Engineer: The target is an NfeD-like C-terminal domain-containing protein from Acetobacteraceae: MASHFRRATGYGRQVPLHFAVRQIVPRGVTVTFAPDIDTEAPVDWQGGREWNKVLASSVAQAGDVIDVGRNKVTIRRRIR

The starting binder is an antibody Fv: VH: QVQLQESGPGLVKPSETLSLTCTVSGFFDELYQWHWVRQAPGKGLEWLGVINYDGETWYNTPFTSRLTISVDTSKNQFSLKLSSVTAADTAVYYCARSRSLAFPHWGQGTLVTVSS VL: EIVLTQSPDFQSVTPKEKVTITCRASQSVGSGLHWYQQKPDQSPKLLIKHASTLQSGIPSRFSGSGSGTDFTLTINSLEAEDAATYYCQQFQNSQVTFGQGTKLEIK

The predicted pose of the binder on its target:
């Protein structure tokens, strides 16, 4: 299941997490949020890198991590 | 705006399955999570579980063997089934929508009595 | 499981006085602690989210404070309409818990 991650373009400042995710993640990739994710948490994001790396940096601001699957990305709380 | 309404039988016999439906009017948004919470007469609030738009569920630990939450997005509904009920399951049952990890929207609640 | 313990369980209070209700979490919830008011035969009503953010339409006499494990709801000049039961709530690890409730009555 190796895949090439397209470059994300655009940016956002202090936007809701769910909005940033939809801008970063390519169409055709399913997004799933764990139930304890604050999808309204404000985040910053900047394109210019592979979308998975941009997404990981963005959700980390809210204390979250990503799990990237074949055509799916799951956002969940970081386990300590 | 968003309104939630519980419906279902108000009386259930012991050992049978309690079944409720929450109908959501207005926008049934895939970004929100949909919960069931109950309150026994004179007691506090007890969270039962949550379902997301994709049908994934998370249950309060004591209920994992008896509780099923489901969603029907074509009808803007989500449902609760609680099997093997006893008198201890007598409560007002609320449906609620979470946002930013809090509950700004609740149904009005429906009393379910478990009695022979 | 994160247990939320409120104090006191019950309080009889005089109008216009300051009322303080506490909620203690068994482990840190950061600022993720929310407060509700419930009057008899009504659904709970969100007052404060994330420890201190007052919800639209809630009177400014209500405030919240705290972080980590110790949280306080304050009513800074009690009105008769504030007689109700108050609950704290958290949502971590895909589990929601509520405090046991604090009932306020008017003297």
């Amino acid at each position: 299941m190796a895949s090439h991650f397209r470059r994300a373009t655009g940016y956002g400042r202090q936007v809701p997490l769910h909005f940033a995710v939809r801008q970063i993640v390519p169409r055709g990739v399913t997004v799933t949020f764990a139930p304890d994710i604050d999808t309204e948490a404000p985040v910053d994001w900047q394109g210019g890198r592979e979308w998975n790396k941009v997404l990981a940096s963005s959700v980390a601001q809210a204390g979250d991590v990503i799990d990237v699957g074949r055509n799916k990305v799951t956002i969940r709380r970081r386990i300590r | 705006q968003v309104q939630l309404q519980e419906s279902g039988p108000g009386l259930v016999k012991p050992s049978e399955t309690l079944s409720l439906t929450c109908t959501v009017s207005g926008f049934f948004d895939e970004l929100y999570q949909w919960h069931w919470v109950r309150q026994a007469p004179g007691k506090g609030l007890e969270w039962l579980g949550v379902i997301n738009y994709d049908g994934e569920t998370w249950y309060n630990t004591p209920f994992t063997s008896r509780l099923t939450i489901s969603v029907d997005t074509s009808k803007n509904q989500f449902s609760l089934k609680l099997s093997s009920v006893t008198a201890a399951d007598t409560a007002v049952y609320y449906c609620a929508r979470s946002r930013s990890l809090a509950f700004p929207h609740w149904g009005q609640g429906t009393l379910v009595t478990v009695s022979s | 499981e994160i247990v939320l313990t409120q104090s006191p369980d019950f309080q009889s209070v005089t109008p216009k006085e300051k009322v303080t209700i506490t909620c203690r979490a068994s482990q840190s919830v950061g600022s993720g602690l929310h407060w509700y008011q419930q009057k008899p035969d009504q659904s709970p009503k969100l007052l404060i989210k994330h420890a201190s953010t007052l919800q639209s339409g809630i009177p400014s006499r209500f405030s919240g404070s705290g972080s980590g494990t110790d949280f306080t709801l304050t009513i800074n000049s009690l009105e008769a309409e504030d007689a109700a039961t108050y609950y704290c709530q958290q949502f971590q690890n895909s589990q929601v818990t509520f405090g046991q409730g604090t009932k306020l009555e008017i003297k």

How does it sit?

Analyst: Every structure and binding outcome here is computed from modeled complexes, not measured. Numbering runs sequentially along each chain, with HC and LC marking the binder's heavy and light chains.

The binder gathers around the target loop from P35 to E40. HC Q33, V50 and W58 and LC F91 surround target P35. HC L101 lies along target D36 to D38, HC S100 hydrogen-bonds to target D38, and the LC N93 and S94 backbones hydrogen-bond to target D36. HC E30, E56 and R99 form salt bridges with target R22, K72 and E40, respectively. This is our reference until a step improves on it.

Engineer: Is HC N52W expected to increase affinity?

Analyst: No, a large decrease is expected. In CDR-H2, HC N52 only grazes target T32 and F33. With tryptophan, no reliable pose emerges, perhaps because the indole lacks room.

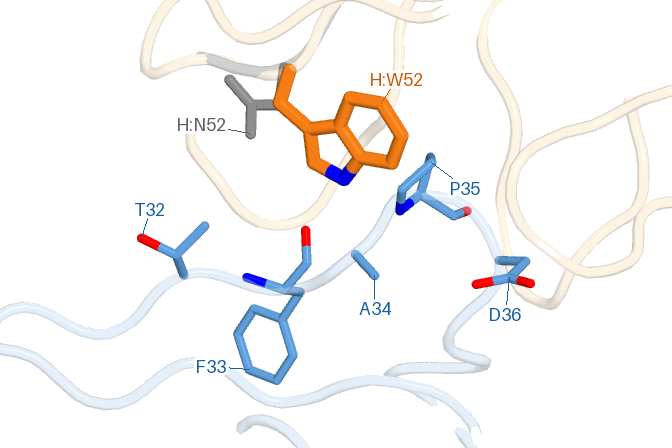
HC N52W overlaid on the reference pose near target T32 to D36, with the old side chain gray, the new orange and the target blue. Dashes in these pictures mark polar contacts in a single prediction; the discussion ignores those that don't recur across predictions.

Engineer: Should HC V50Y with LC Q92H be considered a gain-of-binding variant?

Analyst: No, it loses much of its predicted binding. HC V50 rests against target P35, while LC Q92 skims target D36. The variant cannot be placed confidently. Tyrosine may crowd the proline, but either swap could be responsible.

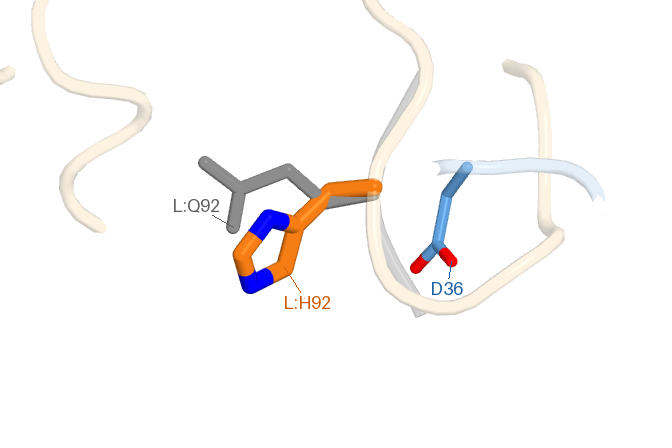
LC Q92H overlaid on the reference pose beside target D36.

Engineer: In short, what is the expected effect of HC L101G with LC S94G?

Analyst: They are expected to diminish binding greatly. The leucine covering target D36 to D38 disappears, the serine whose backbone bonds to target D36 becomes flexible glycine, and the pose turns uncertain. This step cannot separate the two effects.

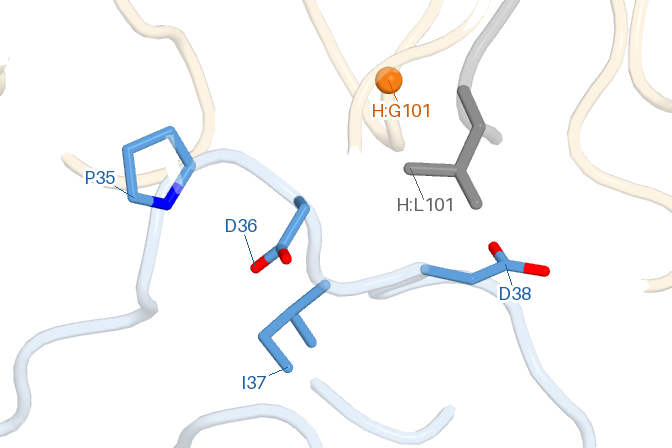
HC L101G beside target P35 to D38.

Engineer: Choose a label for LC S94G alone: beneficial, detrimental or neutral.

Analyst: Beneficial, by prediction, and it becomes the reference. CDR-L3 gives up both backbone bonds to target D36, and HC E56 loses target K72. However, HC N52 now hydrogen-bonds to the target F33 backbone, HC E30 meets that residue, and HC D54 meets target T32. Glycine may let the binder settle differently. This also implicates HC L101G in the previous loss.

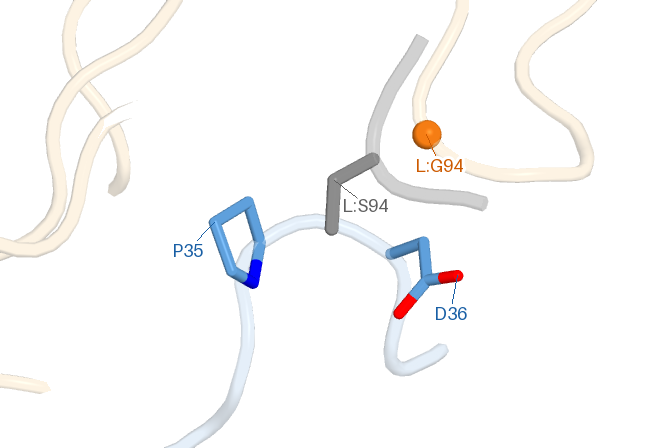
LC S94G beside target P35 and D36.

Engineer: Describe the binding consequence of HC N52Y with HC W58H.

Analyst: Decline, predicted to be steep. The reference has HC N52 bonded to target F33 and HC W58 against target P35 and D36; the variant has no dependable pose. A second aromatic faring badly at HC 52 suggests tight space, though histidine may contribute.

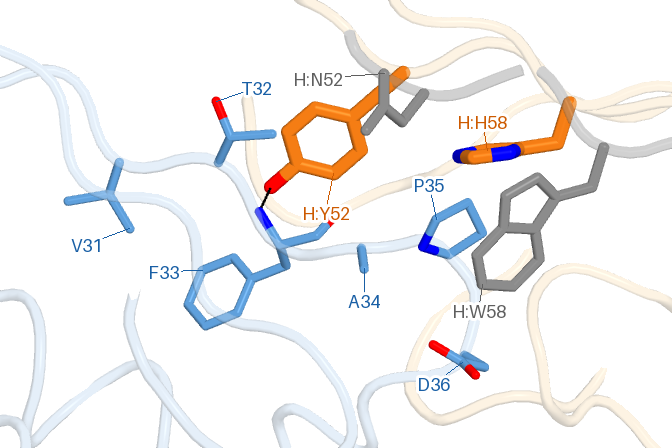
HC N52Y and W58H beside target V31 to D36.

Engineer: Is HC L101Y expected to increase affinity?

Analyst: No, a decrease is expected. This CDR-H3 tyrosine keeps leucine's contacts with target D36 and D38 and adds hydrogen bonds to their backbones. But HC W58, R99 and S100 lose contacts with target D36, H18 and E40, respectively, so fitting the ring may cost more than it earns.

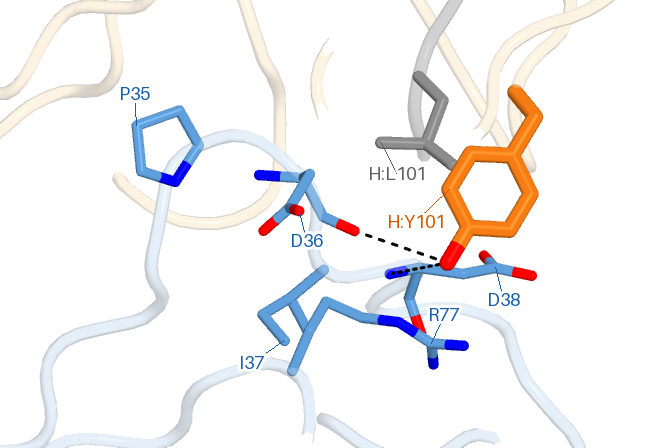
HC L101Y near target P35 to D38 and R77.

Engineer: Does HC W58N with HC L101H count as a gain of binding?

Analyst: No, predicted binding is about neutral, so the reference stays. Asparagine retains little of tryptophan's contact with target P35 and D36, and HC R99 loses target H18. Histidine bonds to the target D36 and D38 backbones, possibly compensating.

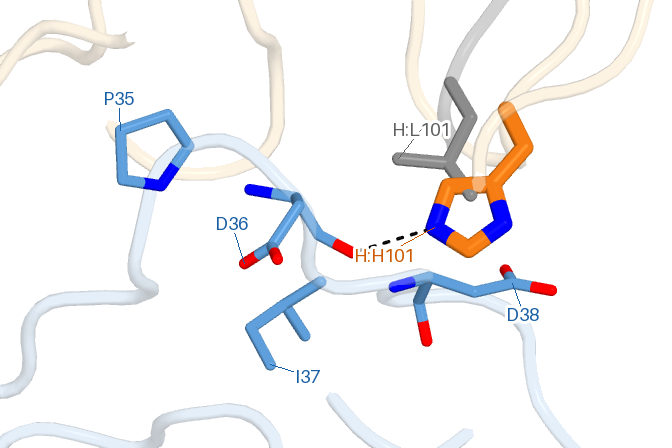
HC L101H beside target P35 to D38.

Engineer: Briefly, what should HC E30A with HC Q33M do?

Analyst: They are expected to enhance binding, and both CDR-H1 swaps carry forward. Alanine largely withdraws from target F33, while methionine reaches it and keeps glutamine's contact with target P35. A flexible, nonpolar chain plausibly suits those two rings, though neither swap is isolated. HC D54 gains a hydrogen bond to target T32 and LC K49 a salt bridge to target E40, while HC R99 loses target H18.

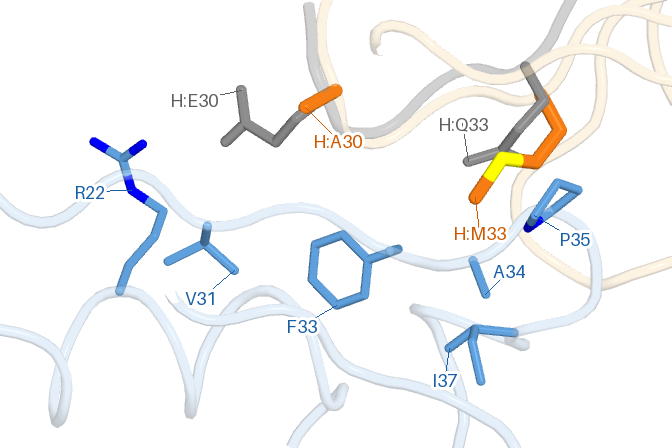
HC Q33M and E30A near target R22, V31, F33 and P35.

Engineer: Which label fits HC L101Y with LC G94I?

Analyst: Detrimental, with a large predicted loss. Leucine lies against target D36 and D38, and glycine just brushes target D36; their replacements yield no trustworthy pose. Tyrosine is already unfavorable in an earlier reference, and branched isoleucine may add strain in CDR-L3.

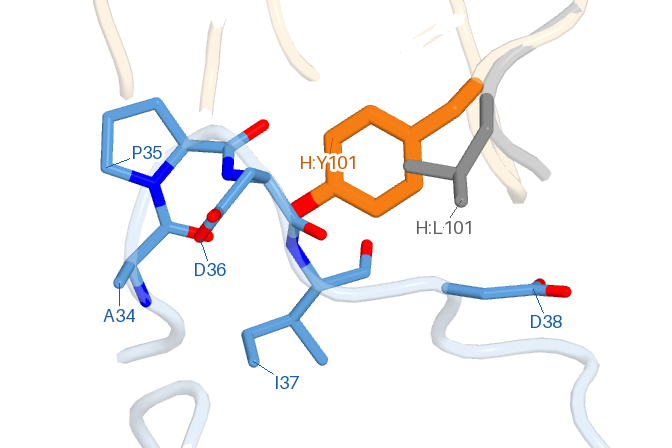
HC L101Y overlaid on the reference pose near target A34 to D38.

Engineer: A verdict on HC A30V with HC W58F?

Analyst: Improvement, as modeled, making this the reference. Valine sits against target F33, which alanine hardly reaches. Phenylalanine covers target P35 and D36, where tryptophan by now covers only the aspartate. Either swap may tighten the nonpolar fit. The LC G94 backbone gains a bond to target D36, while the LC K49 salt bridge goes.

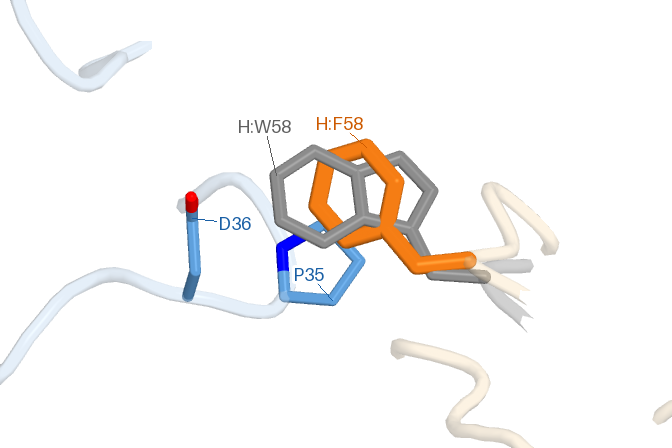
HC W58F beside target P35 and D36.

Engineer: Is HC M33F with HC S100Y expected to raise affinity?

Analyst: No, a decrease is expected. Phenylalanine adds target A34 and T39 to methionine's contacts, but tyrosine drops serine's hydrogen bond to target D38, and HC R99 loses its backbone bonds to target T39. Extra packing apparently fails to repay those polar losses.

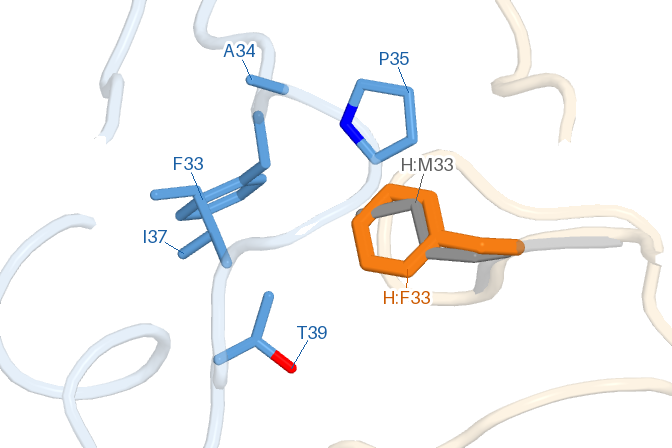
HC M33F near target F33, A34, P35 and T39.

Engineer: Should HC V50D be considered a gain-of-binding variant?

Analyst: No, predicted binding falls sharply. Valine offers target P35 a nonpolar surface, and aspartate leaves the pose unresolved. Burying a charge against proline is probably costly.

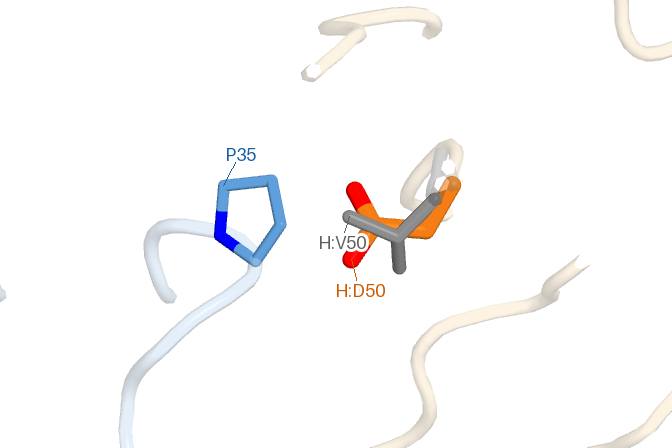
HC V50D overlaid on the reference pose beside target P35.

Engineer: What is the expected effect of HC V50W?

Analyst: It is expected to diminish binding greatly. Valine's contact with target P35 gives way to no convincing arrangement. Tryptophan is hydrophobic too, so size seems to matter as well.

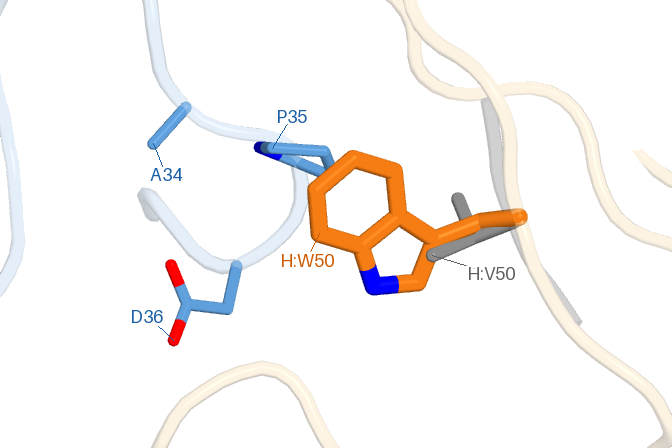
HC V50W overlaid on the reference pose near target A34 to D36.

Engineer: Is HC M33H beneficial, detrimental or neutral?

Analyst: Detrimental, by prediction. Histidine keeps target P35 and hydrogen-bonds to the target backbone from F33 to P35, but loses methionine's packing against target F33. The new bonds may not offset that loss and the cost of shedding water.

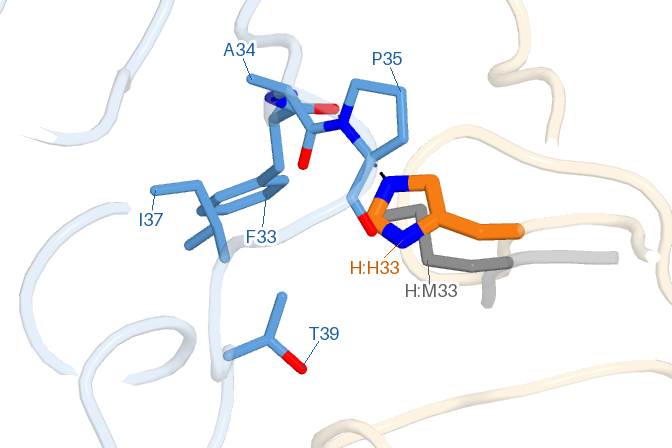
HC M33H near target F33, A34 and P35.

Engineer: How does HC V30A with HC V50L fare?

Analyst: Decline, and a large one is predicted. The valines touch target F33 and P35, respectively, and without them no pose is secure. Since an earlier reference tolerates HC A30, suspicion falls on leucine, only one carbon larger than valine.

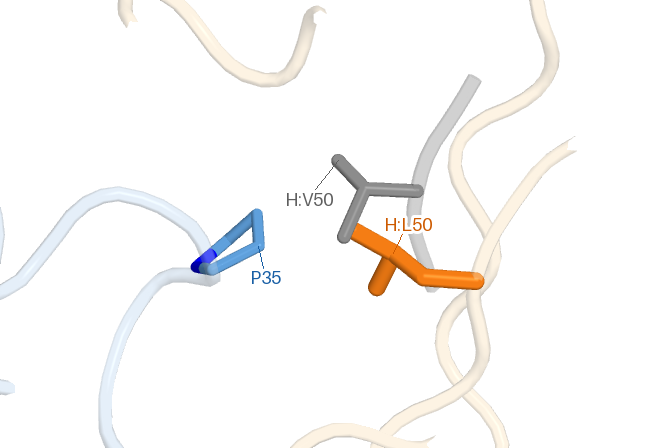
HC V50L beside target P35.

Engineer: Is HC D54N with HC F58Y expected to increase affinity?

Analyst: No, little change is expected, and the reference stands. Asparagine stays against target T32 but loses the salt bridge to target K72, while tyrosine keeps phenylalanine's contacts with target P35 and D36. That bridge looks dispensable, unless tyrosine compensates.

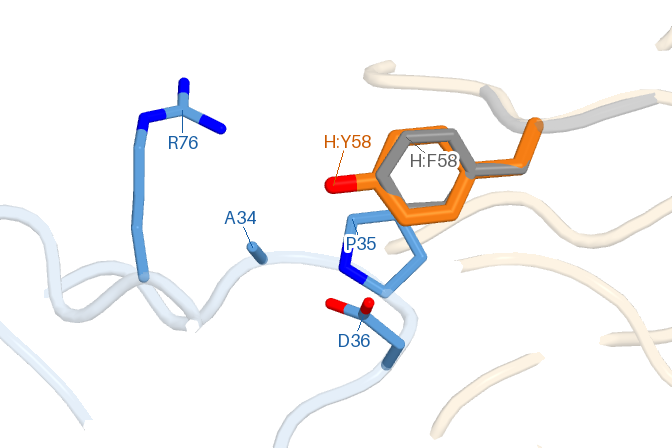
HC F58Y near target P35, D36 and R76.

Engineer: Is LC F91H with LC G94Y a gain-of-binding variant?

Analyst: No, it is predicted to lose binding heavily. LC F91 lies against target P35 and D36, and the LC G94 backbone bonds to that aspartate. The variant has no credible pose; a more polar ring, added bulk in place of glycine, or both could explain it.

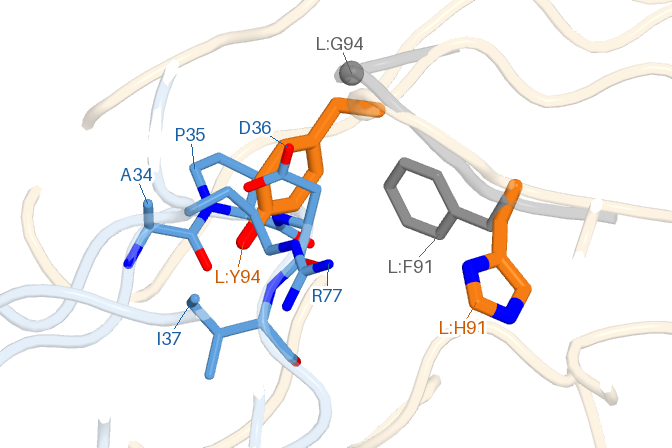
LC F91H and G94Y overlaid on the reference pose near target A34 to I37 and R77.

Engineer: Briefly, what effect should HC V30P have?

Analyst: It is expected to diminish binding. Valine leans on target F33, whereas proline holds no lasting contact and may distort CDR-H1. LC G94 also loses its bond to target D36. New links from LC K49 and H50 to target E40 and D38 apparently fall short.

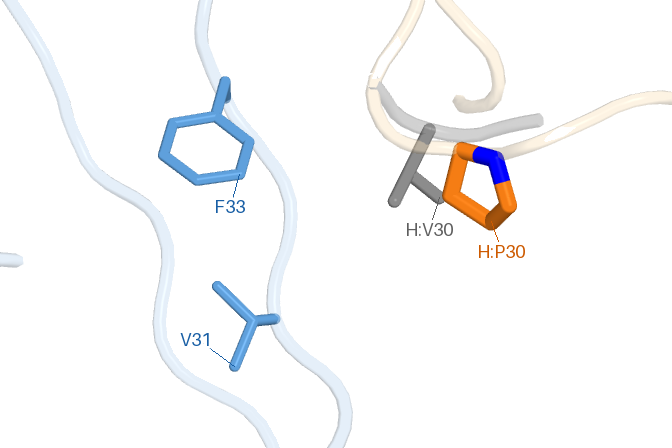
HC V30P beside target V31 and F33.

Engineer: Which design is best overall?

Analyst: The one carrying HC E30V, Q33M and W58F with LC S94G. It has a confidently modeled interface and is predicted to bind far better than the start: VH: QVQLQESGPGLVKPSETLSLTCTVSGFFDVLYMWHWVRQAPGKGLEWLGVINYDGETFYNTPFTSRLTISVDTSKNQFSLKLSSVTAADTAVYYCARSRSLAFPHWGQGTLVTVSS VL: EIVLTQSPDFQSVTPKEKVTITCRASQSVGSGLHWYQQKPDQSPKLLIKHASTLQSGIPSRFSGSGSGTDFTLTINSLEAEDAATYYCQQFQNGQVTFGQGTKLEIK

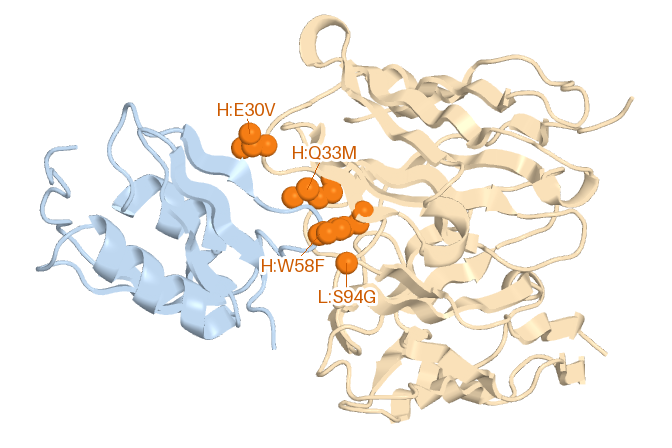
The whole final complex, target pale blue and binder pale orange, with side chains that differ from the start as orange spheres.

Engineer: What does this target want from a binder?

Analyst: The predictions favor a snug, nonpolar fit around target F33 and P35: valine at HC 30 and 50, leucine at HC 31, methionine at HC 33, phenylalanine or tyrosine at HC 58, and phenylalanine at LC 91.

Around that core, they favor HC N52 bonding to the target F33 backbone, glycine at LC 94 beside target D36, HC S100 bonding to target D38, and HC R99 holding target T39 and E40. Leucine suits HC 101, though histidine is tolerated alongside HC W58N.

They disfavor charge or extra size at HC 50, large aromatics at HC 52, proline at HC 30, histidine at HC 33, glycine or tyrosine at HC 101, and possibly bulk at LC 94. Added hydrogen bonds are no guarantee of better predicted binding when existing contacts are lost to make them.